# Reshaping a minibinder against an ArsR family regulator

The surface covered by the binder is largely helical, and it brings together stretches from near both ends of the target chain. Much of it is hydrophobic, with histidines and arginines alongside. The target is an ArsR family transcriptional regulator from Natronorubrum, possibly just one domain of it, and the binder has 93 residues. All structures and binding effects described here came from calculation, with nothing measured at the bench.

Target sequence: MASIHDNLFTALADPERRQILFDLADEPDSVNIDSPPDTIANGGNERFKRYHVHLPMLDDYGFINWYPNANAIESGPQFDEIMPVLEVLVDHRKTFPATSL

Starting binder: NRKFRKFLVLALELAELALKMSTGLNAKRARALIDFLEEELRRPKDDDPGLFHAELKVAGQTITAPAIVKEDYSNDTIIDIATNILYKVFTAN

This is the structural model for those sequences.
Amino acid sequence: MASIHDNLFTALADPERRQILFDLADEPDSVNIDSPPDTIANGGNERFKRYHVHLPMLDDYGFINWYPNANAIESGPQFDEIMPVLEVLVDHRKTFPATSL
Amino acid sequence: NRKFRKFLVLALELAELALKMSTGLNAKRARALIDFLEEELRRPKDDDPGLFHAELKVAGQTITAPAIVKEDYSNDTIIDIATNILYKVFTAN
Repeated sequence: MASIHDNLFTALADPERRQILFDLADEPDSVNIDSPPDTIANGGNERFKRYHVHLPMLDDYGFINWYPNANAIESGPQFDEIMPVLEVLVDHRKTFPATSL
Repeated sequence: NRKFRKFLVLALELAELALKMSTGLNAKRARALIDFLEEELRRPKDDDPGLFHAELKVAGQTITAPAIVKEDYSNDTIIDIATNILYKVFTAN
């Protein structure tokens, strides 16, 4: 019973996993044929971690459904439970005018 | 330091959501973090040094979560710092 929030903050501790979840929160239920859509400049170590660490972890936690053969991801069965946290983070990621009353 | 207050607000929003999702020890940790963050936010704006040093005493354990938030940090950096505070608080041994 205690695992969804532990899993969530463990998943969010890494910027790559955060970006994957943010992309899914922003793009409703799309099946991506390519790698997750964030613009990644890092080399092969980041791709290795994505396919061997990040995607399996998010899939195990139920936050995504990962289809390795189709090279695609979609939101998983636990995604609706974590969506409020993702919405807060996405809102804080947006650029706001410097002087807003 | 406007970025420091943005960090405090974000961290508080995350901690409040975590409390709603939690029971037992995790709820006690979330409440302790909320209490600390609310006290930090009560300080006047001109006392925002950008230095965050949470020291939480929960169920006989001391949890420390330090951070520095500079005015020139991006929104992504603020998110990184806030989520790592939550991570440290909920995964402390």

In the starting model, the binder's first helix lay along target Pro84, Val85, Val88, Leu89 and His92. Its third helix reached from target Phe9 and Ala13 to Arg18 and Arg93, while the start of its second met target His5 and Asp6. Each variant was made from the current lead, initially this design, and compared with it.

## L17F, M21S and F90Y

Binder Leu17 rested on target Pro84 and Val85, Met21 on target His5, and Phe90 on target His5 and Phe9. Predicted affinity fell sharply with these changes, and the variant could not be placed reliably on the target. A bulkier ring at 17, lost hydrophobic surface at 21 or the added hydroxyl at 90 could each have been responsible.

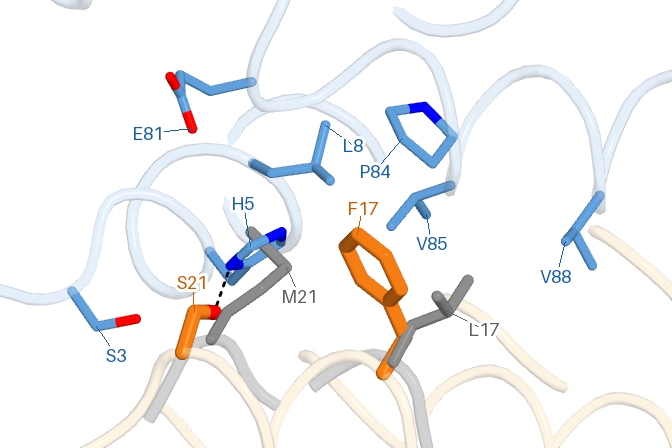
L17F and M21S near target His5, Pro84 and Val85, with old side chains in gray, new ones in orange and target residues in blue. These views use one predicted model apiece and draw its polar contacts as dashes; the text counts only contacts that most of the models share.

## T83I and L86M

In the third helix, binder Thr83 touched target Leu12 and Leu89 and hydrogen-bonded to Arg18, while binder Leu86 leaned on target Phe9. The modelled interaction got stronger, and this variant became the current lead.

Ile83 gave up the hydrogen bond but added Phe9 to its hydrophobic partners, and Met86 stayed against the same ring. Better packing around Phe9 may explain the gain, although some first-helix contacts were lost and neither change was tested alone.

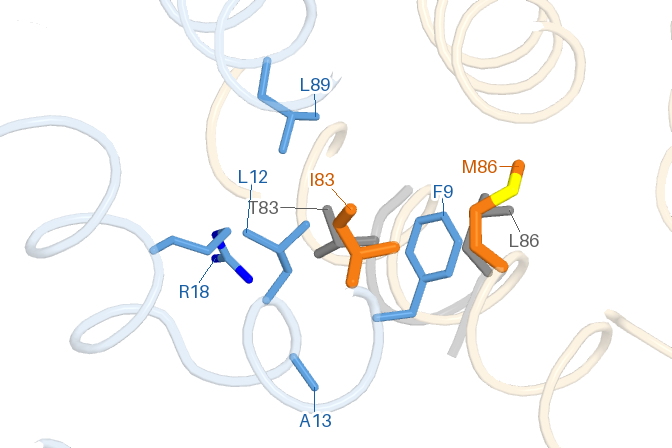
T83I and L86M beside target Phe9, Leu12, Arg18 and Leu89.

## E13V and M21N

Binder Glu13 lay against target Val88, and Met21 now only grazed the region around target His5 and Val85. The pair scored far below the lead, with no dependable binding pose. Valine is a poorer helix former than glutamate and cannot hydrogen-bond through its side chain, while asparagine puts a polar group near hydrophobic residues. Either might have mattered.

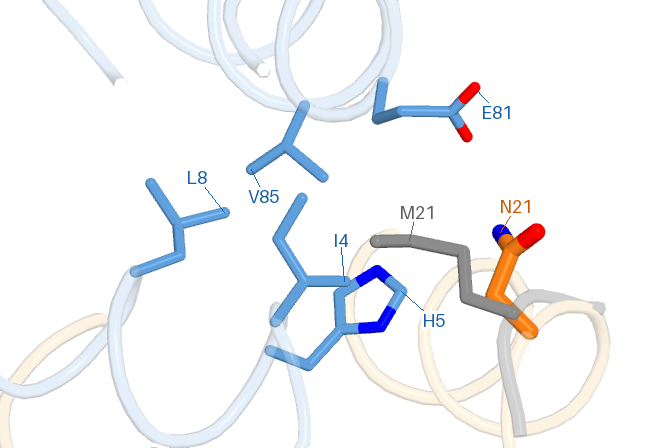
M21N among target Ile4, His5, Leu8, Glu81 and Val85.

## L17V and M86L

Binder Leu17 spanned target Pro84, Val85 and Val88, and Met86, here returned to leucine, touched target Phe9. The result was a predicted loss. Val17 no longer reached Val88, whereas Leu86 still met Phe9. The shorter valine probably covered its patch less well, but undoing the methionine may also have cost something.

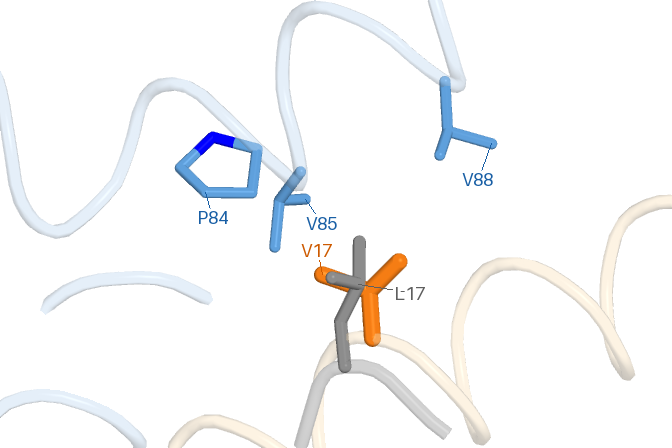
L17V facing target Pro84, Val85 and Val88.

## K6M, D80V and I83K

Binder Lys6 only brushed target His92, Asp80 formed a salt bridge with target Arg18, and Ile83 sat among target Phe9, Leu12 and Leu89. Modelled binding weakened greatly, and the complex became too uncertain to read. Removing the acid beside Arg18 while putting a positive charge into the neighbouring hydrophobic site is a plausible cause.

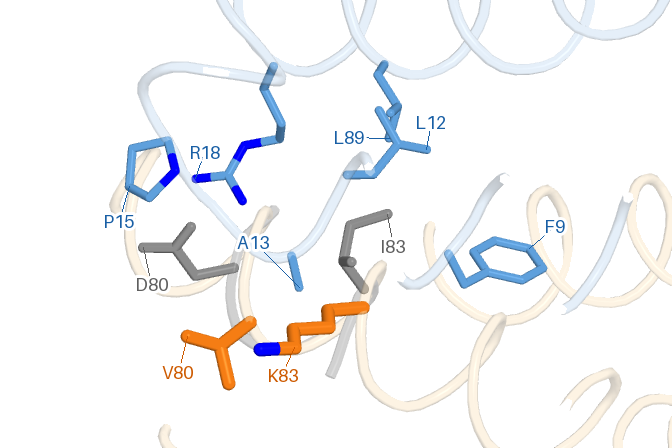
I83K and D80V with target Phe9, Leu12, Arg18 and Leu89.

## L10Y and E13G

These first-helix positions are a turn apart, with binder Leu10 on target His92 and Glu13 on target Val88. A large predicted loss followed, and no convincing pose emerged. Tyrosine may have crowded the site, while glycine removes a side chain altogether and tends to loosen a helix.

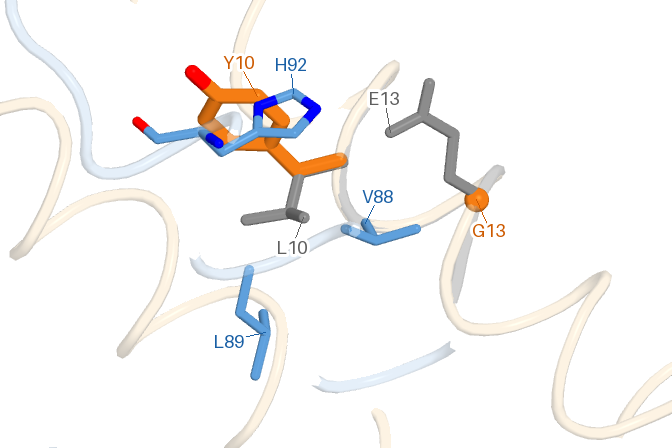
L10Y and E13G opposite target Val88, Leu89 and His92.

## L10E and F90I

Binder Leu10 contacted target His92, and Phe90 contacted target Phe9. This variant ranked far beneath the lead in predicted affinity, its position on the target unresolved. A charge at 10 and the removal of the aromatic ring at 90 could both have disrupted hydrophobic packing.

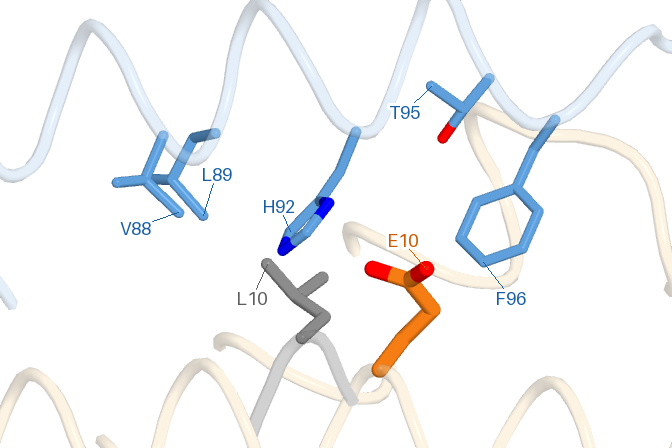
L10E near target Val88, Leu89 and His92.

## A18V and F90R

Binder Ala18 made a backbone hydrogen bond to target His5, and Phe90 lay against target Phe9. With both replaced, the modelled interaction got weaker.

Val18 touched Phe9, and Arg90 contacted His5 and Phe9 while forming a salt bridge with target Asp6. The contacts alone do not explain the loss. An exposed salt bridge may be poor compensation for an aromatic ring, or valine may fit less comfortably than alanine.

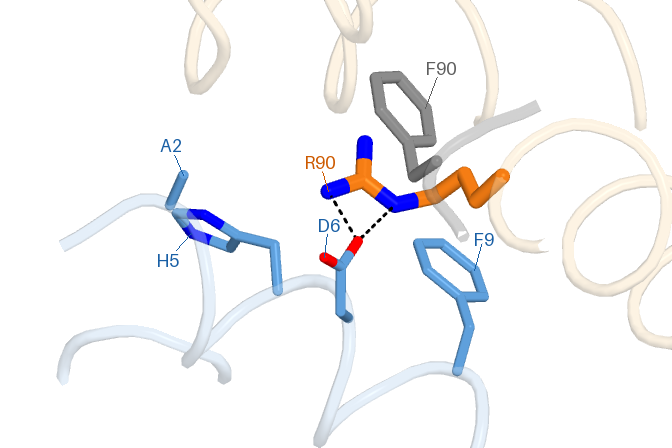
F90R alongside target His5, Asp6 and Phe9.

## N26E and N75A

Binder Asn26 lay at the fringe of target Ser3 and His5. Binder Asn75 touched target Arg93 and hydrogen-bonded to Thr95 and to the backbone of Arg93 and Lys94. Predicted affinity hardly moved, and the lead was retained.

Glu26 gained hydrogen bonds to Ser3 and His5 but came close to the like charge of target Asp6. Ala75 traded its predecessor's hydrogen bonds for contact with target Phe96, still touching Arg93. These effects may have cancelled.

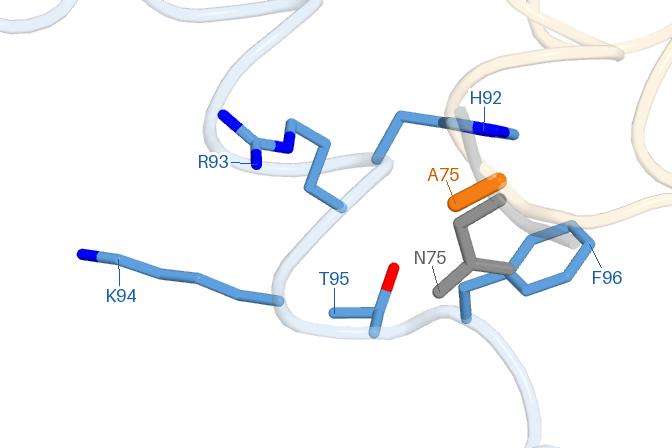
N75A beside target Arg93, Lys94, Thr95 and Phe96.

## I83Q and F90Y

Both binder Ile83 and Phe90 touched target Phe9, with Ile83 also meeting Leu12 and Leu89. The prediction showed a steep drop in affinity and gave no trustworthy pose. Glutamine's longer polar side chain may fit badly at 83, although F90Y had already appeared in another large loss and could share the blame.

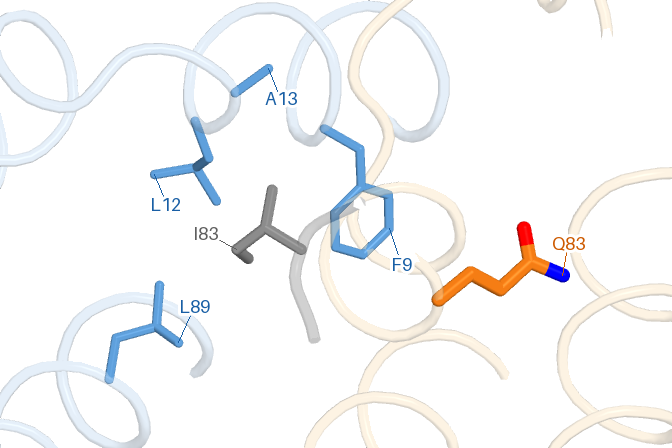
I83Q amid target Phe9, Leu12, Ala13 and Leu89.

## L10V and I79Y

Binder Leu10 touched target His92, and Ile79 nestled among target Arg18, Leu89, His92 and Arg93. Together the changes scored far below the lead.

Val10 kept its contact. Tyr79 touched His92 and Arg93 and hydrogen-bonded to their backbone, but left Arg18 and Leu89, and binder Asn75 lost its hold on Arg93. The ring probably could not fill the space as isoleucine had.

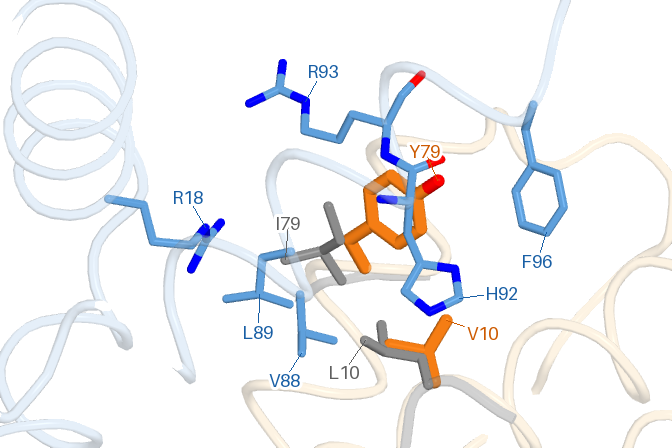
I79Y and L10V around target Arg18, Leu89, His92 and Arg93.

## I83T and Y87K

Binder Ile83, here restored to threonine, contacted target Phe9, Leu12 and Leu89, while Tyr87 touched target Thr10. Predicted affinity rose, making this the current lead.

Thr83 kept the leucine contacts and hydrogen-bonded to Arg18 and the Leu12 backbone. Lys87 lay across target Phe9, Thr10 and Ala13, presumably using its hydrocarbon stem. Since threonine had now been both removed and restored in improved variants, the earlier gain may have owed more to Met86, or the best residue at 83 may depend on its neighbours.

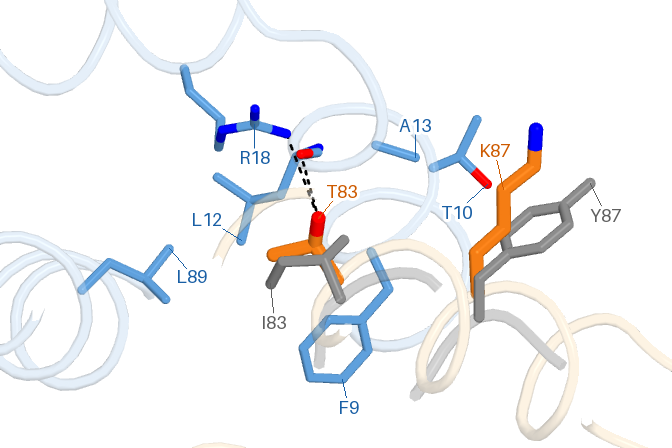
I83T and Y87K against target Phe9, Thr10, Leu12, Ala13 and Arg18.

## P44L and D48S

Binder Pro44 and Asp48 were loop residues with no persistent target contact. The modelled interaction was essentially unchanged, so the lead stood. Their replacements also stayed clear of the interface, which fits the lack of effect.

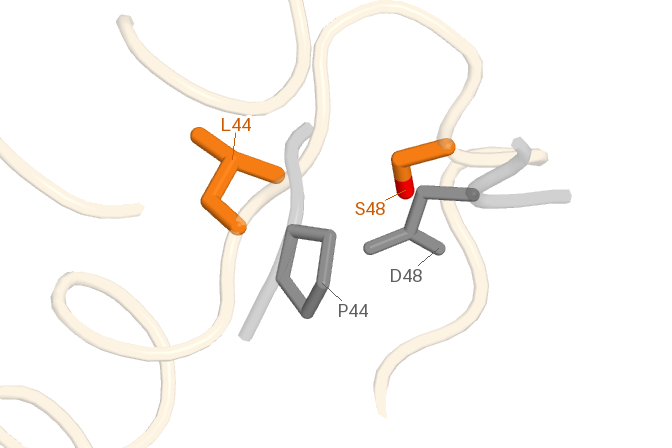
P44L and D48S, with no target residue near enough to draw.

## L17M and N75D

Binder Leu17 covered target Pro84, Val85 and Val88, and Asn75 hydrogen-bonded to the backbone of target Arg93 and Lys94. The predicted loss was large.

Met17 kept the same partners, but Asp75 made only glancing contact. Aspartate cannot donate hydrogen bonds to backbone carbonyls as asparagine can. Because alanine had been tolerated here in another combination, an ill-placed negative charge may have mattered more than the missing bonds. A cost from methionine cannot be excluded.

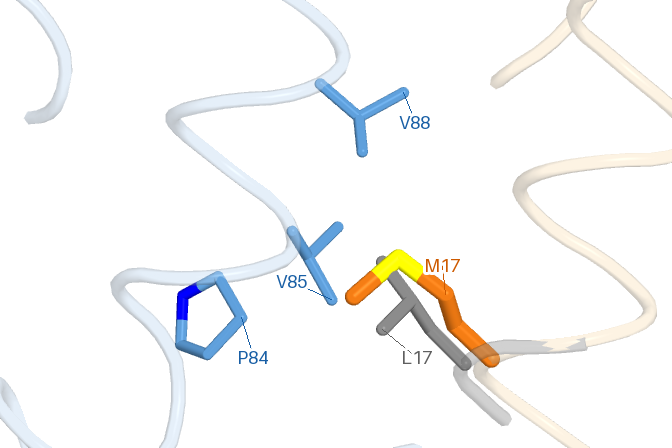
L17M over target Pro84, Val85 and Val88.

## N26Q, P66S and Y73D

Binder Asn26 hydrogen-bonded to target Ser3, while Pro66 in a strand and Tyr73 in a loop had no lasting target contacts. This combination brought a predicted gain and became the current lead.

Gln26 rested on target His5 and hydrogen-bonded to Asp6, gaining reach without the repulsion that glutamate had faced. That is the most direct explanation, although Ser66 and Asp73, still off the interface, might have helped through the binder's fold.

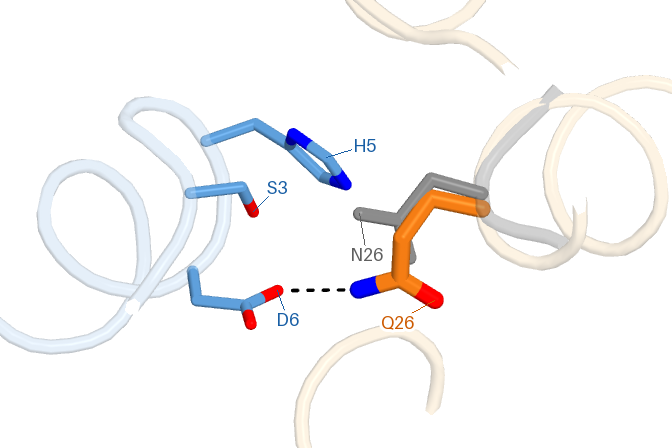
N26Q next to target Ser3, His5 and Asp6.

## I79G and K87F

Binder Ile79 contacted target Arg18, Leu89, His92 and Arg93, and Lys87 lay on target Phe9, Thr10 and Ala13. The modelled interaction became much weaker. Gly79 scarcely reached Leu89 and His92, and Phe87 missed Phe9. Emptying the space at 79, with a residue that also destabilizes helices, probably did much of the damage.

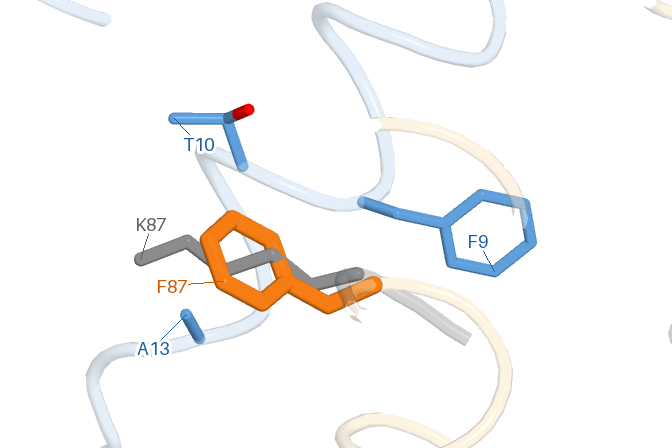
K87F near target Phe9, Thr10 and Ala13.

## K6R and I79V

Binder Lys6 skimmed target His92, while Ile79 sat between that histidine and target Arg18, Leu89 and Arg93. Predicted affinity fell. Arg6 gained hydrogen bonds to the backbone of target His92 and Lys94, but Val79 lost His92, and binder Asn75 lost its bond to Lys94. Even a slightly smaller residue may underfill the site at 79.

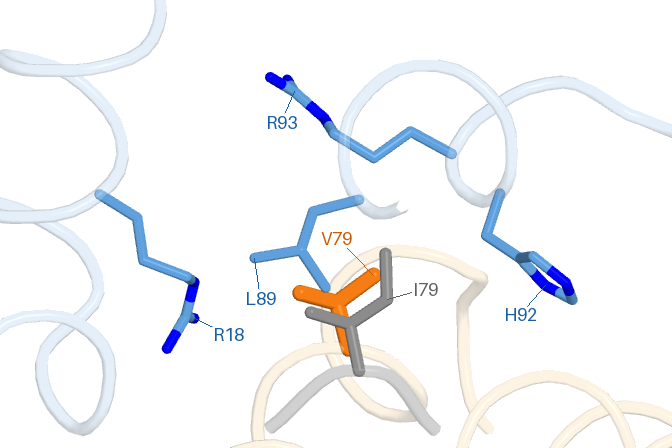
I79V among target Arg18, Leu89, His92 and Arg93.

## K28E, K57N and K88T

None of these binder lysines, in the second helix, first strand and third helix respectively, touched the target consistently. The variant scored about level with the lead and was not carried forward. The new residues made no regular contacts either, suggesting that these charges mattered little to binding.

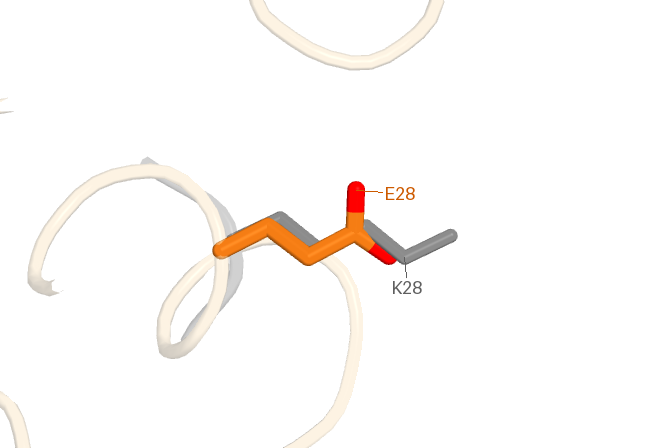
K28E, with no target residue close enough to show.

## What this target asks of a binder

The best design was the lead established by N26Q, P66S and Y73D, which also carried L86M and Y87K, with position 83 back to threonine. It scored far above the start and had a confidently predicted interface.

Final binder: NRKFRKFLVLALELAELALKMSTGLQAKRARALIDFLEEELRRPKDDDPGLFHAELKVAGQTITASAIVKEDDSNDTIIDIATNIMKKVFTAN

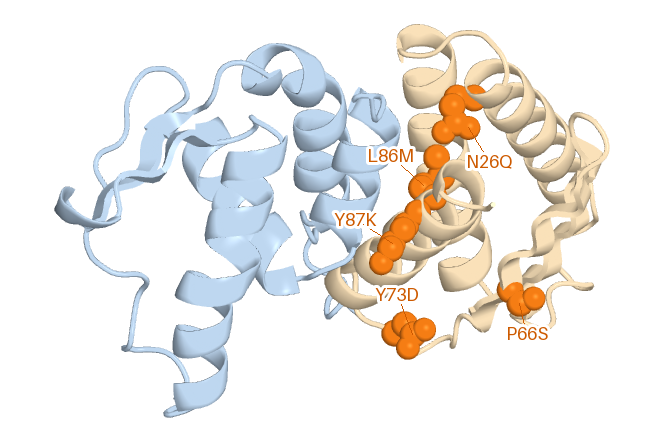
The final complex, with the target in pale blue, the binder in pale orange and side chains that differ from the start as orange spheres.

Every variant combined changes, so preferences at single positions remain inferences. The predictions favor leucines at binder positions 10 and 17, flanking Glu13, along the target helix from Pro84 to His92. They favor isoleucine at 79, where larger and smaller residues alike accompanied losses. Around target Phe9, the preferred binder set was Ala18, Met86, the long side chain of Lys87 and the ring of Phe90.

Position 83 suited a compact, branched residue, either threonine or isoleucine. The favored polar contacts paired binder Asp80 with target Arg18, Asp76 with target Arg93, Gln26 with target Asp6, and neutral Asn75 with the target backbone at Arg93 and Lys94.

The models argue against glycine in the contact helices, long polar residues at 83, acids at 10 or 75, and giving up close hydrophobic packing for an extra hydrogen bond or salt bridge.